# Minibinder changes against a calcineurin-like phosphoesterase

The target is a calcineurin-like phosphoesterase domain-containing protein from Halobacteriales.

Target sequence: MVVYLIADTHLNDPYLLDKSPREFSDISEMNEVIVRNWHDTVSDSDQVLFGGDLAHSEITKQRFYDWVYELKNLQCLLRGNHDPYERSELADANLPIVESEKFSYSGFDFYCCHKYSGVPDDFDGWIIHGHHHHKRPFLDADNNRINISIDVLGYEPVSIDEVVDYIEQGDMLQERPTTQTDYSA

Starting binder: MRVRIRVFAKSLLTPEEVAERFALYVGFNYGKYLKVLSATARKTADGYEIEAVVEFKEDVKDPKEIIEEIATQPVMPSLLDLKLLSYEVLD

Predicted structure:
């Protein structure tokens, strides 16, 4: 059983083709590549923690459910600023939407939420977040932050084991946790 | 048919959050077979003991198999090492 991390897929969202560095020919190709990479990465026994902003904010309730069920093993969805439904509205469908998650793995404590501004000031551990897309690094060791926006992951989920590897070795080796670090454009 | 299920889990969450997460995940993954009526959790020496009451829909043929599957399903990283402790048919 492997825990995978990914956020900001923005499925079926035309703004990502127009307003971001994503290089897909159309929305259908973007959706297909993201879904295929997810299925090729995540096995039936694995879990996915999703960091928010799954789809276009104007998506219908039914279309949102269709994406959740098509994406394998999406067992926790951290509520993003573009996710269109409140937890109480989605509770009738029992969707696993929460504002934050906490867990320990390999000797590290993780606090997970869509925006790292939502993390309590007294939390002493590593922050897993989305929201910032390509504008924040995958690994920010100075602030103990991991950016799981799909844009810095190569359009596929990243395992918690890989995250731990970067935390343990990246500080000493300074090897690239991401393929793009464009904070200035 | 209503069933009381008792499950062990490890978690960093509060007892209230543990119960909520378990109820959400059971409802999400098994909602076509059952409805979660209630869930509570209490801290133990090694983790949490969760108690949930579920109501199976009338057309479910093998409730026992589903109960056993619930306790062995991978749950979010916040609920680990799930183990079925017991269950009791209430009606």
């Amino acid at each position: 059983m492997v825990v995978y991390l990914i956020a900001d897929t923005h499925l079926n969202d035309p703004y990502l083709l127009d307003k971001s560095p994503r290089e897909f020919s159309d929305i259908s190709e973007m959706n297909e590549v993201i879904v295929r990479n997810w299925h090729d990465t995540v096995s039936d026994s694995d879990q996915v923690l999703f960091g928010g902003d799954l789809a276009h904010s104007e998506i219908t309730k039914q279309r949102f459910y269709d994406w959740v069920y098509e994406l394998k093993n999406l067992q926790c969805l951290l509520r993003g600023n573009h996710d269109p439904y409140e937890r109480s509205e989605l509770a009738d469908a029992n969707l696993p939407i929460v504002e934050s998650e906490k867990f320990s793995y390999s000797g590290f404590d993780f606090y997970c939420c869509h925006k790292y501004s939502g993390v309590p000031d007294d939390f002493d551990g590593w922050i897993i977040h989305g929201h910032h897309h390509h504008k924040r690094p995958f690994l920010d060791a100075d602030n103990n932050r991991i950016n799981i926006s799909i844009d810095v992951l190569g359009y596929e989920p990243v395992s918690i084991d890989e995250v731990v590897d970067y935390i343990e070795q990246g500080d000493m080796l300074q090897e690239r946790p991401t393929t793009q670090t464009d904070y200035s454009a | 048919m209503r069933v009381r299920i008792r499950v062990f889990a490890k978690s960093l969450l509060t007892p209230e959050e543990v119960a909520e997460r378990f109820a959400l995940y059971v409802g999400f993954n098994y909602g076509k077979y059952l409805k979660v009526l209630s869930a509570t959790a209490r801290k133990t020496a090694d983790g949490y003991e969760i108690e949930a009451v579920v109501e199976f829909k009338e057309d479910v043929k093998d409730p026992k198999e589903i109960i056993e599957e619930i306790a062995t399903q991978p749950v979010m990283p916040s609920l680990l090492d799930l183990k079925l402790l017991s269950y009791e048919v209430l009606d």

All structures and binding outcomes here are computed predictions, not measurements.

## L to D at position 12

Is the mutant with L to D at binder position 12 likely to gain or lose affinity?

Prediction: Likely neither, and the starting binder remains the working design. In its loop, L12 packs against target K102, F103 and S104. Aspartate instead hydrogen-bonds to the side chain and backbone of S104, while binder P74 loses a backbone hydrogen bond to target Q47. The gains and losses seem to cancel.

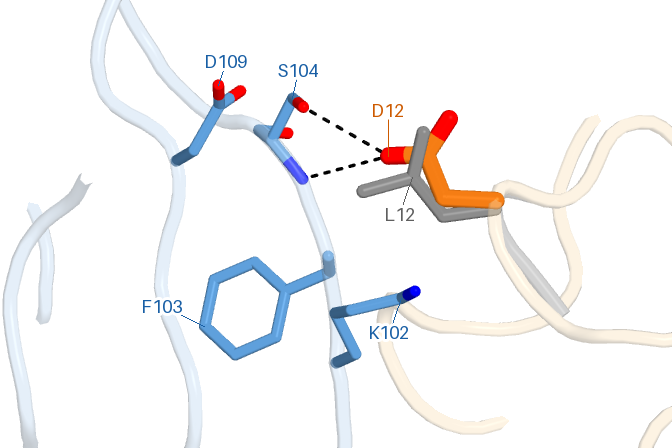
L to D at position 12, with the old side chain gray, the new one orange, and target K102, F103, S104 and D109 blue. These views use one predicted model apiece and draw its polar contacts as dashes; the text counts only contacts that most of the models share.

## L to H at position 13

Is L to H at position 13 better, worse or a tie?

Prediction: Far better, and this mutant becomes the working design. Loop residue L13 only grazes target E101 and K102. Histidine rests against both and hydrogen-bonds to E101 and the backbone of K102. A polar ring probably suits this charged stretch of strand better than leucine, which cannot form side-chain hydrogen bonds. Elsewhere, binder Y25 replaces M76 against target C76, and binder L12 leaves target S104.

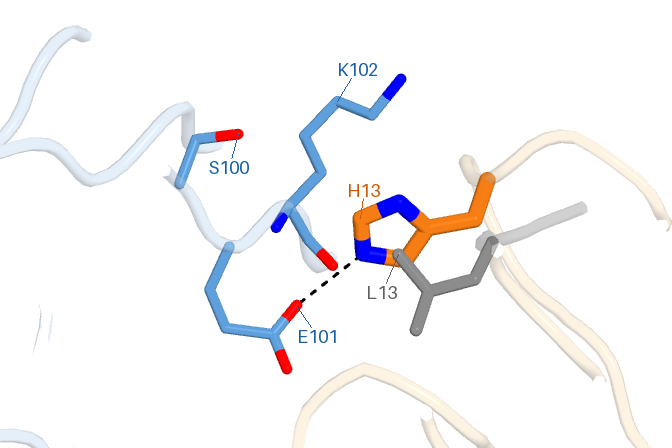
L to H at position 13, near target S100, E101 and K102.

## S to E at position 78

How would binding shift if the binder took on S to E at position 78?

Prediction: It would likely weaken, so serine stays. From its loop, S78 hydrogen-bonds to target E101. Glutamate gives up that bond and brings a negative charge close to E101, where the two probably repel.

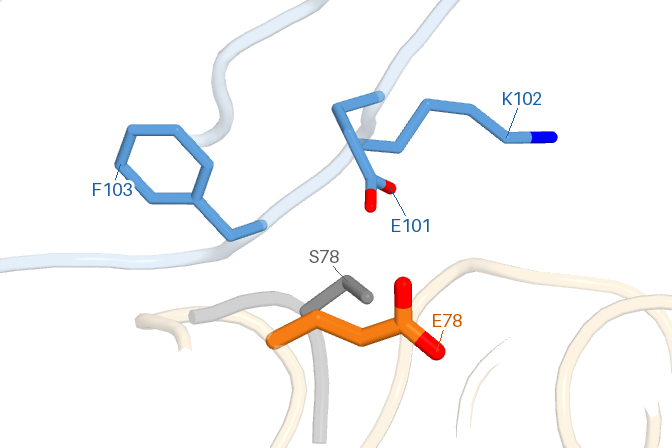
S to E at position 78, near target E101, K102 and F103.

## L to H at position 12

What is the binding consequence of L to H at position 12?

Prediction: Greatly reduced binding, so leucine stays. In the working design, L12 packs against target K102, F103 and D109, and its backbone hydrogen-bonds to K102. Histidine keeps only the F103 contact and adds a hydrogen bond to S104.

Farther away, binder Y25 loses its hold on target C76, P96 and E101. New contacts from binder F28 to target V68 and Y69, and from binder M76 to target C76, apparently do not compensate. The ring may shift how the whole binder sits.

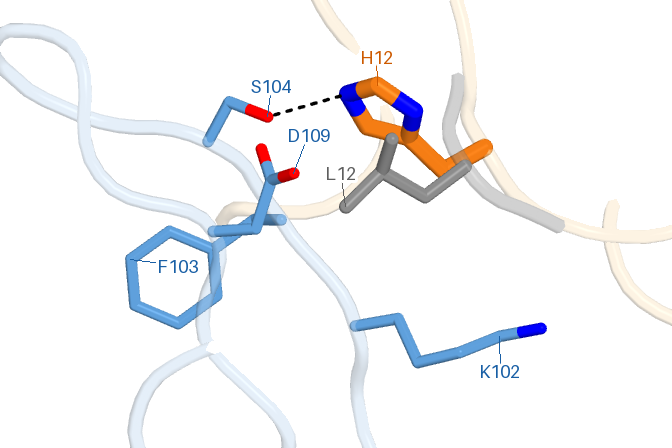
L to H at position 12, near target K102, F103, S104 and D109.

## S to D at position 78

Would S to D at position 78 improve on the working design?

Prediction: No, it is a setback and is dropped. Aspartate, like glutamate, replaces serine's hydrogen bond to target E101 with a nearby like charge. Shortening the acid does not help, which suggests that charge matters more than length.

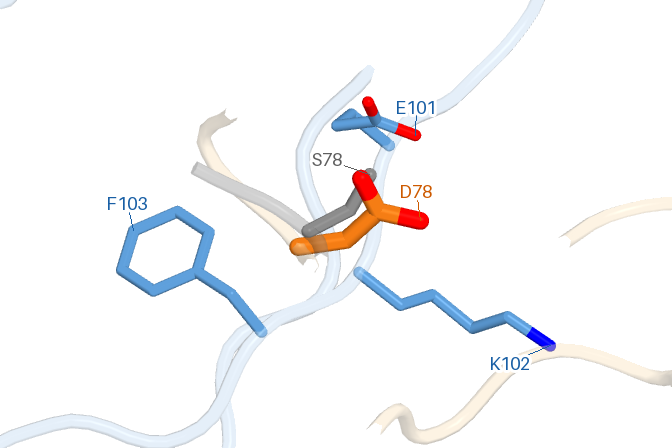
S to D at position 78, near target E101, K102 and F103.

## H to L at position 13, L to K at 24, T to E at 40

Is a mutant with H to L at position 13, L to K at 24 and T to E at 40 likely to gain or lose affinity?

Prediction: Likely to lose a great deal, and it is set aside. No reliable bound arrangement emerges. The changes remove H13's hydrogen bonding and put a charge in the first helix, where L24 lies against target R87 and P96. T40, in the second strand, has no consistent target contact. Undoing the helpful histidine is a plausible cause, but the effects cannot be separated.

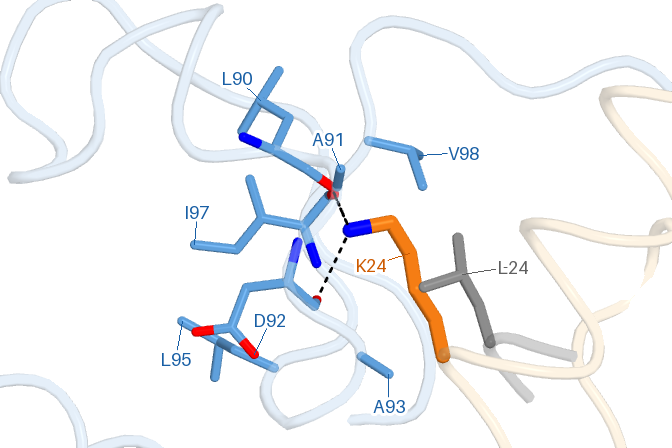
L to K at position 24, near target A93, L95, I97 and V98.

## R to F at position 21

Does R to F at position 21 come out better, worse or tied?

Prediction: Worse, so arginine stays. From the first helix, R21 forms a salt bridge with target E101, hydrogen-bonds to the backbone of S100 and packs against V98. Phenylalanine keeps only the V98 packing, and binder H13 also loses its bond to E101. A nonpolar ring seems a poor substitute for a positive charge beside this acid.

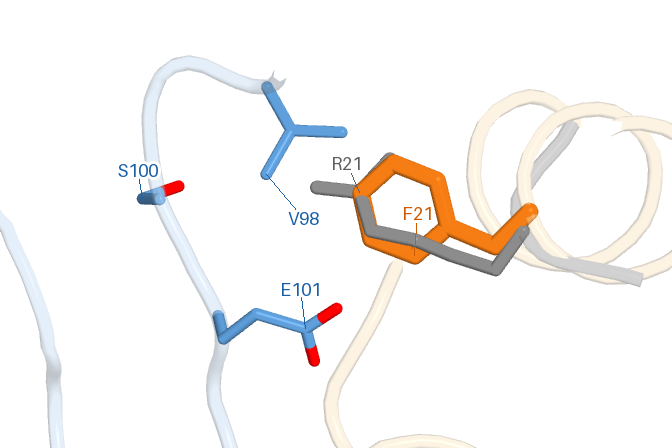
R to F at position 21, near target V98, S100 and E101.

## L to F at position 12

How would binding respond to L to F at position 12?

Prediction: It would likely weaken sharply, and the change is dropped. Leucine fits against target K102, F103 and D109, whereas the phenylalanine mutant has no dependable placement on the target. Both side chains are hydrophobic, so size or shape is the likelier problem.

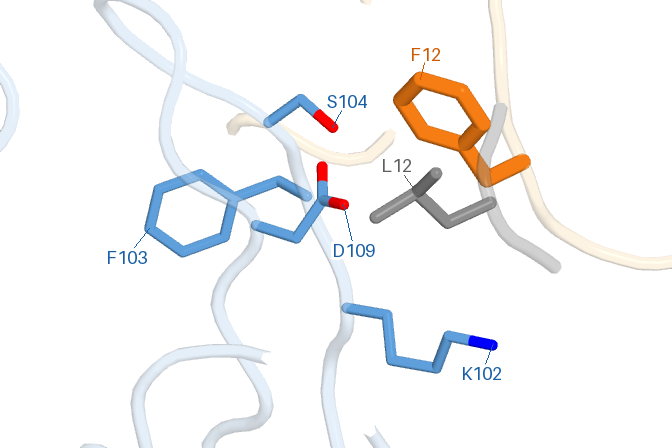
L to F at position 12, near target K102, F103, S104 and D109.

## L to W at position 12

What does L to W at position 12 mean for binding?

Prediction: Much reduced binding, so L12 stays. With this still larger ring facing the target's K102 and F103, the modelled complex is again uncertain. All three rings fare badly here, while compact aspartate ties in the starting binder, which suggests limited room.

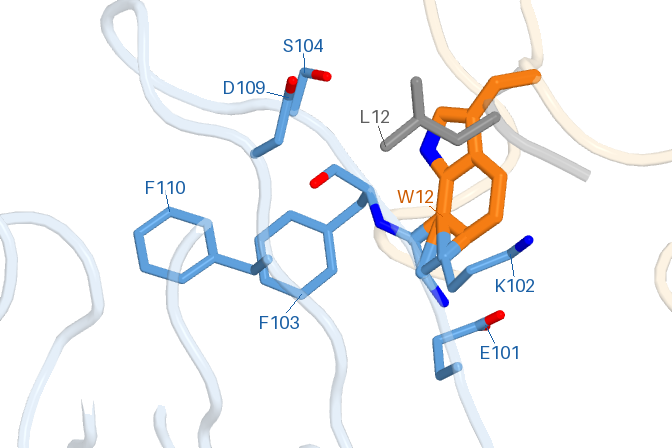
L to W at position 12, near target K102, F103, S104, D109 and F110.

## R to L at position 21, N to Y at 29, S to Q at 78

Would combining R to L at position 21, N to Y at 29 and S to Q at 78 improve on the working design?

Prediction: No, it is a major setback and is not kept. The mutant finds no convincing binding position. Three polar contacts are altered together: binder R21 and S78 engage target E101, and binder N29, in the first helix, hydrogen-bonds to target Q75. Leucine cannot make the salt bridge, and the other replacements may be too large, but no single change can be blamed.

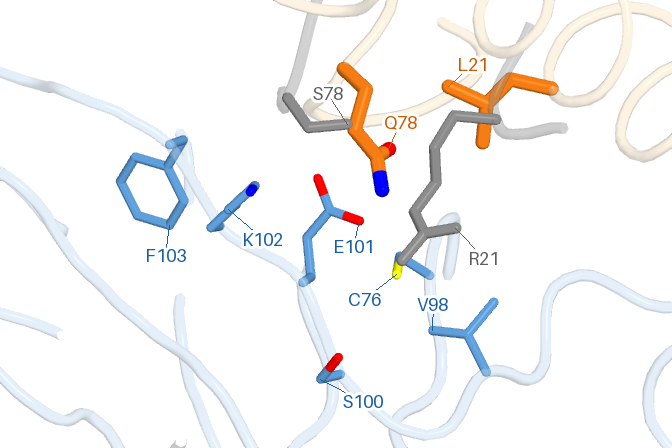
S to Q at position 78 and R to L at 21, near target V98, S100, E101 and F103.

## F to Q at position 28

Is affinity likely to rise or fall with F to Q at position 28?

Prediction: Likely to fall steeply, so the working design stands. F28, in the first helix, packs against target Q75, N94, L95 and P96. Glutamine hydrogen-bonds to the backbones of L74, Q75 and N94 but loses the L95 packing, and binder N29 loses its bond to target Q75. Those losses may outweigh the new bonds, though the contacts only partly explain so large a drop.

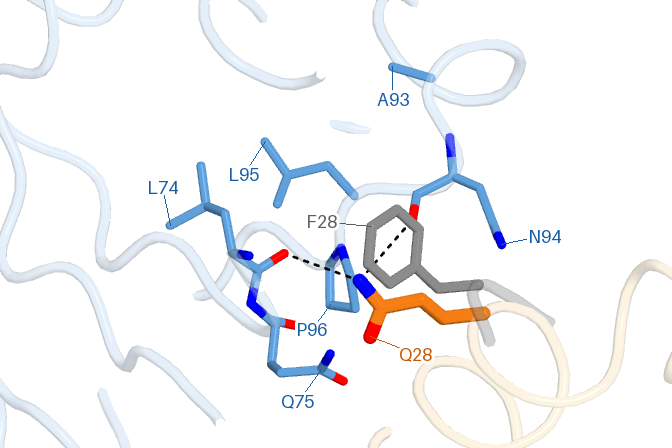
F to Q at position 28, near target L74, Q75, N94, L95 and P96.

## N to E at position 29

Better, worse or a tie: where does N to E at position 29 land?

Prediction: Far worse, so asparagine stays. N29 hydrogen-bonds to target Q75, while glutamate hardly reaches it. Glutamate is longer, charged and unable to donate a side-chain hydrogen bond, any of which could spoil the pairing.

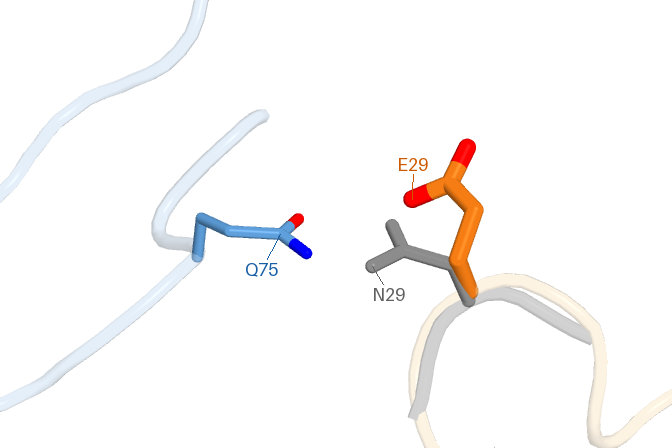
N to E at position 29, near target Q75.

## F to R at position 28

How would binding shift with F to R at position 28?

Prediction: It would probably strengthen, and this mutant becomes the working design. Arginine keeps phenylalanine's packing against target L95 and P96 and adds hydrogen bonds to the backbones of L74 and A93. Its long hydrocarbon stem can lie on nonpolar surface while its tip reaches backbone oxygens. Unlike glutamine, it preserves both the L95 contact and binder N29's hydrogen bond, which may explain the difference.

Elsewhere, binder L80 gains contact with target S104, and binder E20 loses its salt bridge with target R87.

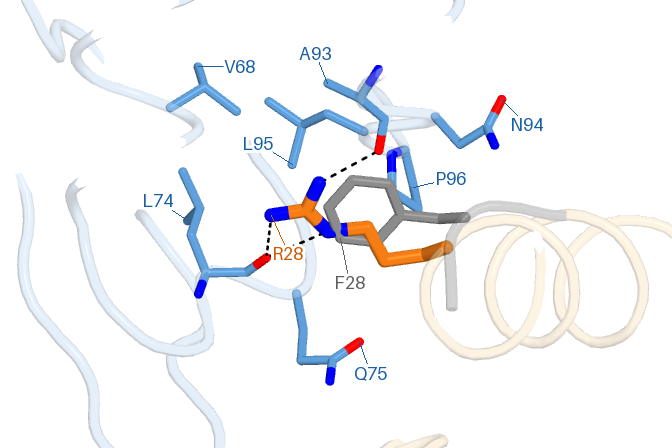
F to R at position 28, near target L74, A93, L95 and P96.

## L to F at position 24, R to Y at 28, V to T at 75

What is the binding consequence of L to F at position 24, R to Y at 28 and V to T at 75?

Prediction: Greatly reduced binding, and none is kept. The mutant's placement is too uncertain to read new contacts. Tyrosine is unlikely to reproduce R28's backbone bonds, and phenylalanine may crowd target R87 and P96, where L24 fits. Binder V75, in a loop, only brushes target Q47 and Q75. Each change's share is unknown.

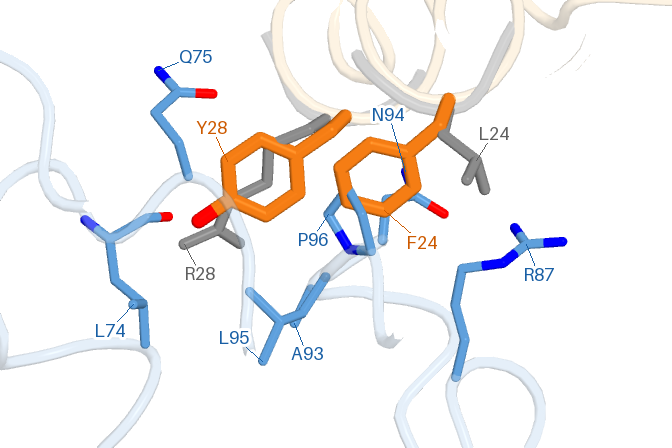
R to Y at position 28 and L to F at 24, laid onto the earlier design's pose near target R87, A93, L95 and P96.

## H to F at position 13, P to A at 74, P to S at 77

Would H to F at position 13, P to A at 74 and P to S at 77 make a better binder?

Prediction: No, a large setback, so the working design holds. No trustworthy complex emerges. Phenylalanine cannot make H13's hydrogen bond to target E101. Binder P74 contacts target M1 and Q47, while P77 lightly touches target Q47 and F103, and replacing both prolines may loosen their loop. Either effect could contribute.

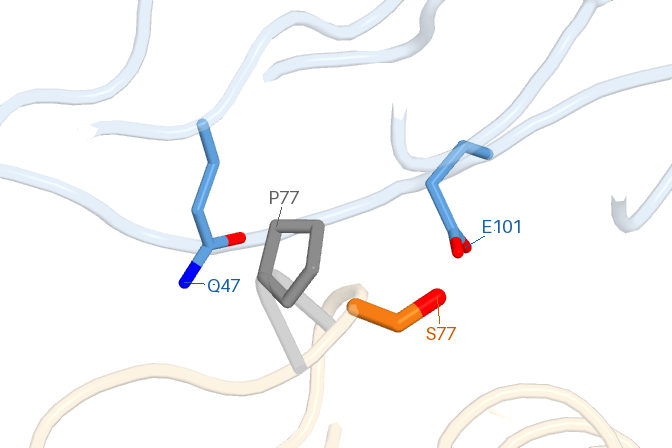
P to S at position 77, laid onto the earlier design's pose near target Q47 and E101.

## E to Q at position 17, L to S at 24, R to A at 28

Is a mutant with E to Q at position 17, L to S at 24 and R to A at 28 likely to gain or lose affinity?

Prediction: Likely to lose heavily, and it is discarded. No clear binding mode appears. All three positions lie in the first helix, where E17 makes only glancing contact with target K102. Shrinking L24 and R28 together probably uncovers target P96 and removes arginine's hydrogen bonds, though no change is isolated.

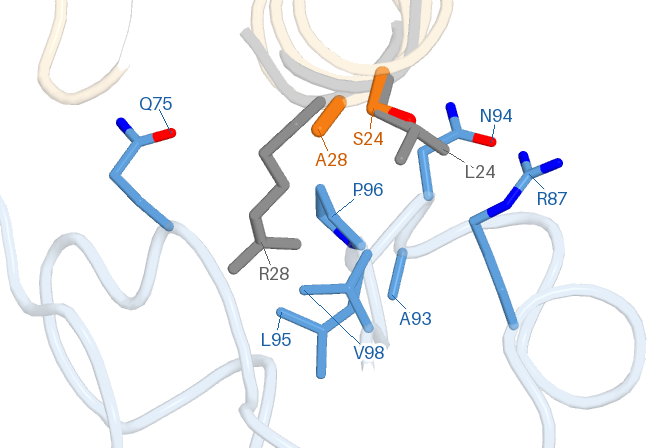
R to A at position 28 and L to S at 24, laid onto the earlier design's pose near target R87, A93, L95 and P96.

## E to K at position 69, T to S at 72, M to G at 76

Is the mutant with E to K at position 69, T to S at 72 and M to G at 76 better, worse or tied?

Prediction: Better, and all three changes enter the working design. Binder positions 69 and 72, in the second helix, have no lasting target contact before or after. In the following loop, M76 skims target Q47, and glycine skims Q47 and Q75. These contacts do not explain the gain, and no one change can take the credit.

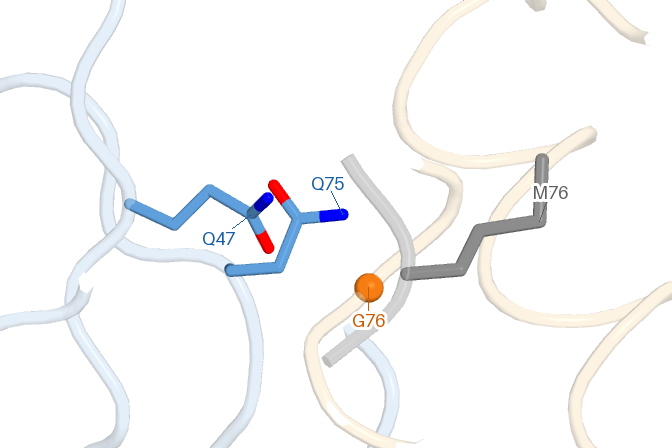
M to G at position 76, near target Q47 and Q75.

## What the predictions favor

The best design overall carries L to H at position 13, F to R at 28, E to K at 69, T to S at 72 and M to G at 76. It is predicted to bind far better than the starting binder, with a confidently modelled interface.

Final binder: MRVRIRVFAKSLHTPEEVAERFALYVGRNYGKYLKVLSATARKTADGYEIEAVVEFKEDVKDPKEIIEKIASQPVGPSLLDLKLLSYEVLD

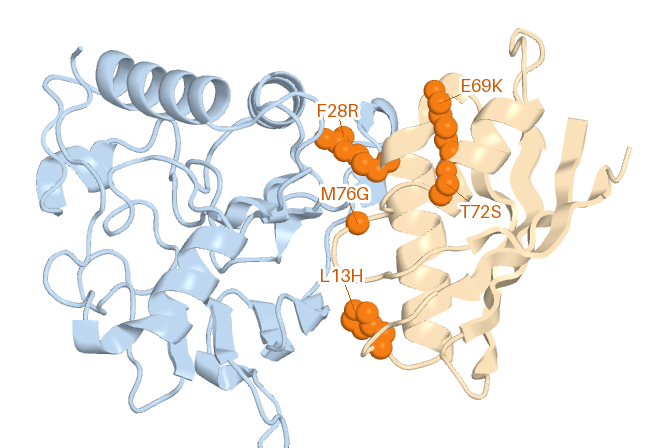
The final complex, with the target pale blue, the binder pale orange and side chains that differ from the start as orange spheres.

Around target E101, the predictions favor hydrogen-bond donors and positive charge, supplied by binder H13, R21, Y25 and S78. Beside target F103, they favor a compact side chain such as leucine at binder position 12.

Along the first helix, binder L24, Y25 and R28 cover target P96. Position 28 does best with a long side chain that both packs and bonds to the target's backbone, and position 29 favors asparagine facing target Q75. Binder P74, P77 and L80 add nonpolar packing, though none is tested alone.

The changes to avoid, by these predictions, are rings at binder position 12, phenylalanine at 21, glutamine at 28, glutamate at 29 and acids at 78.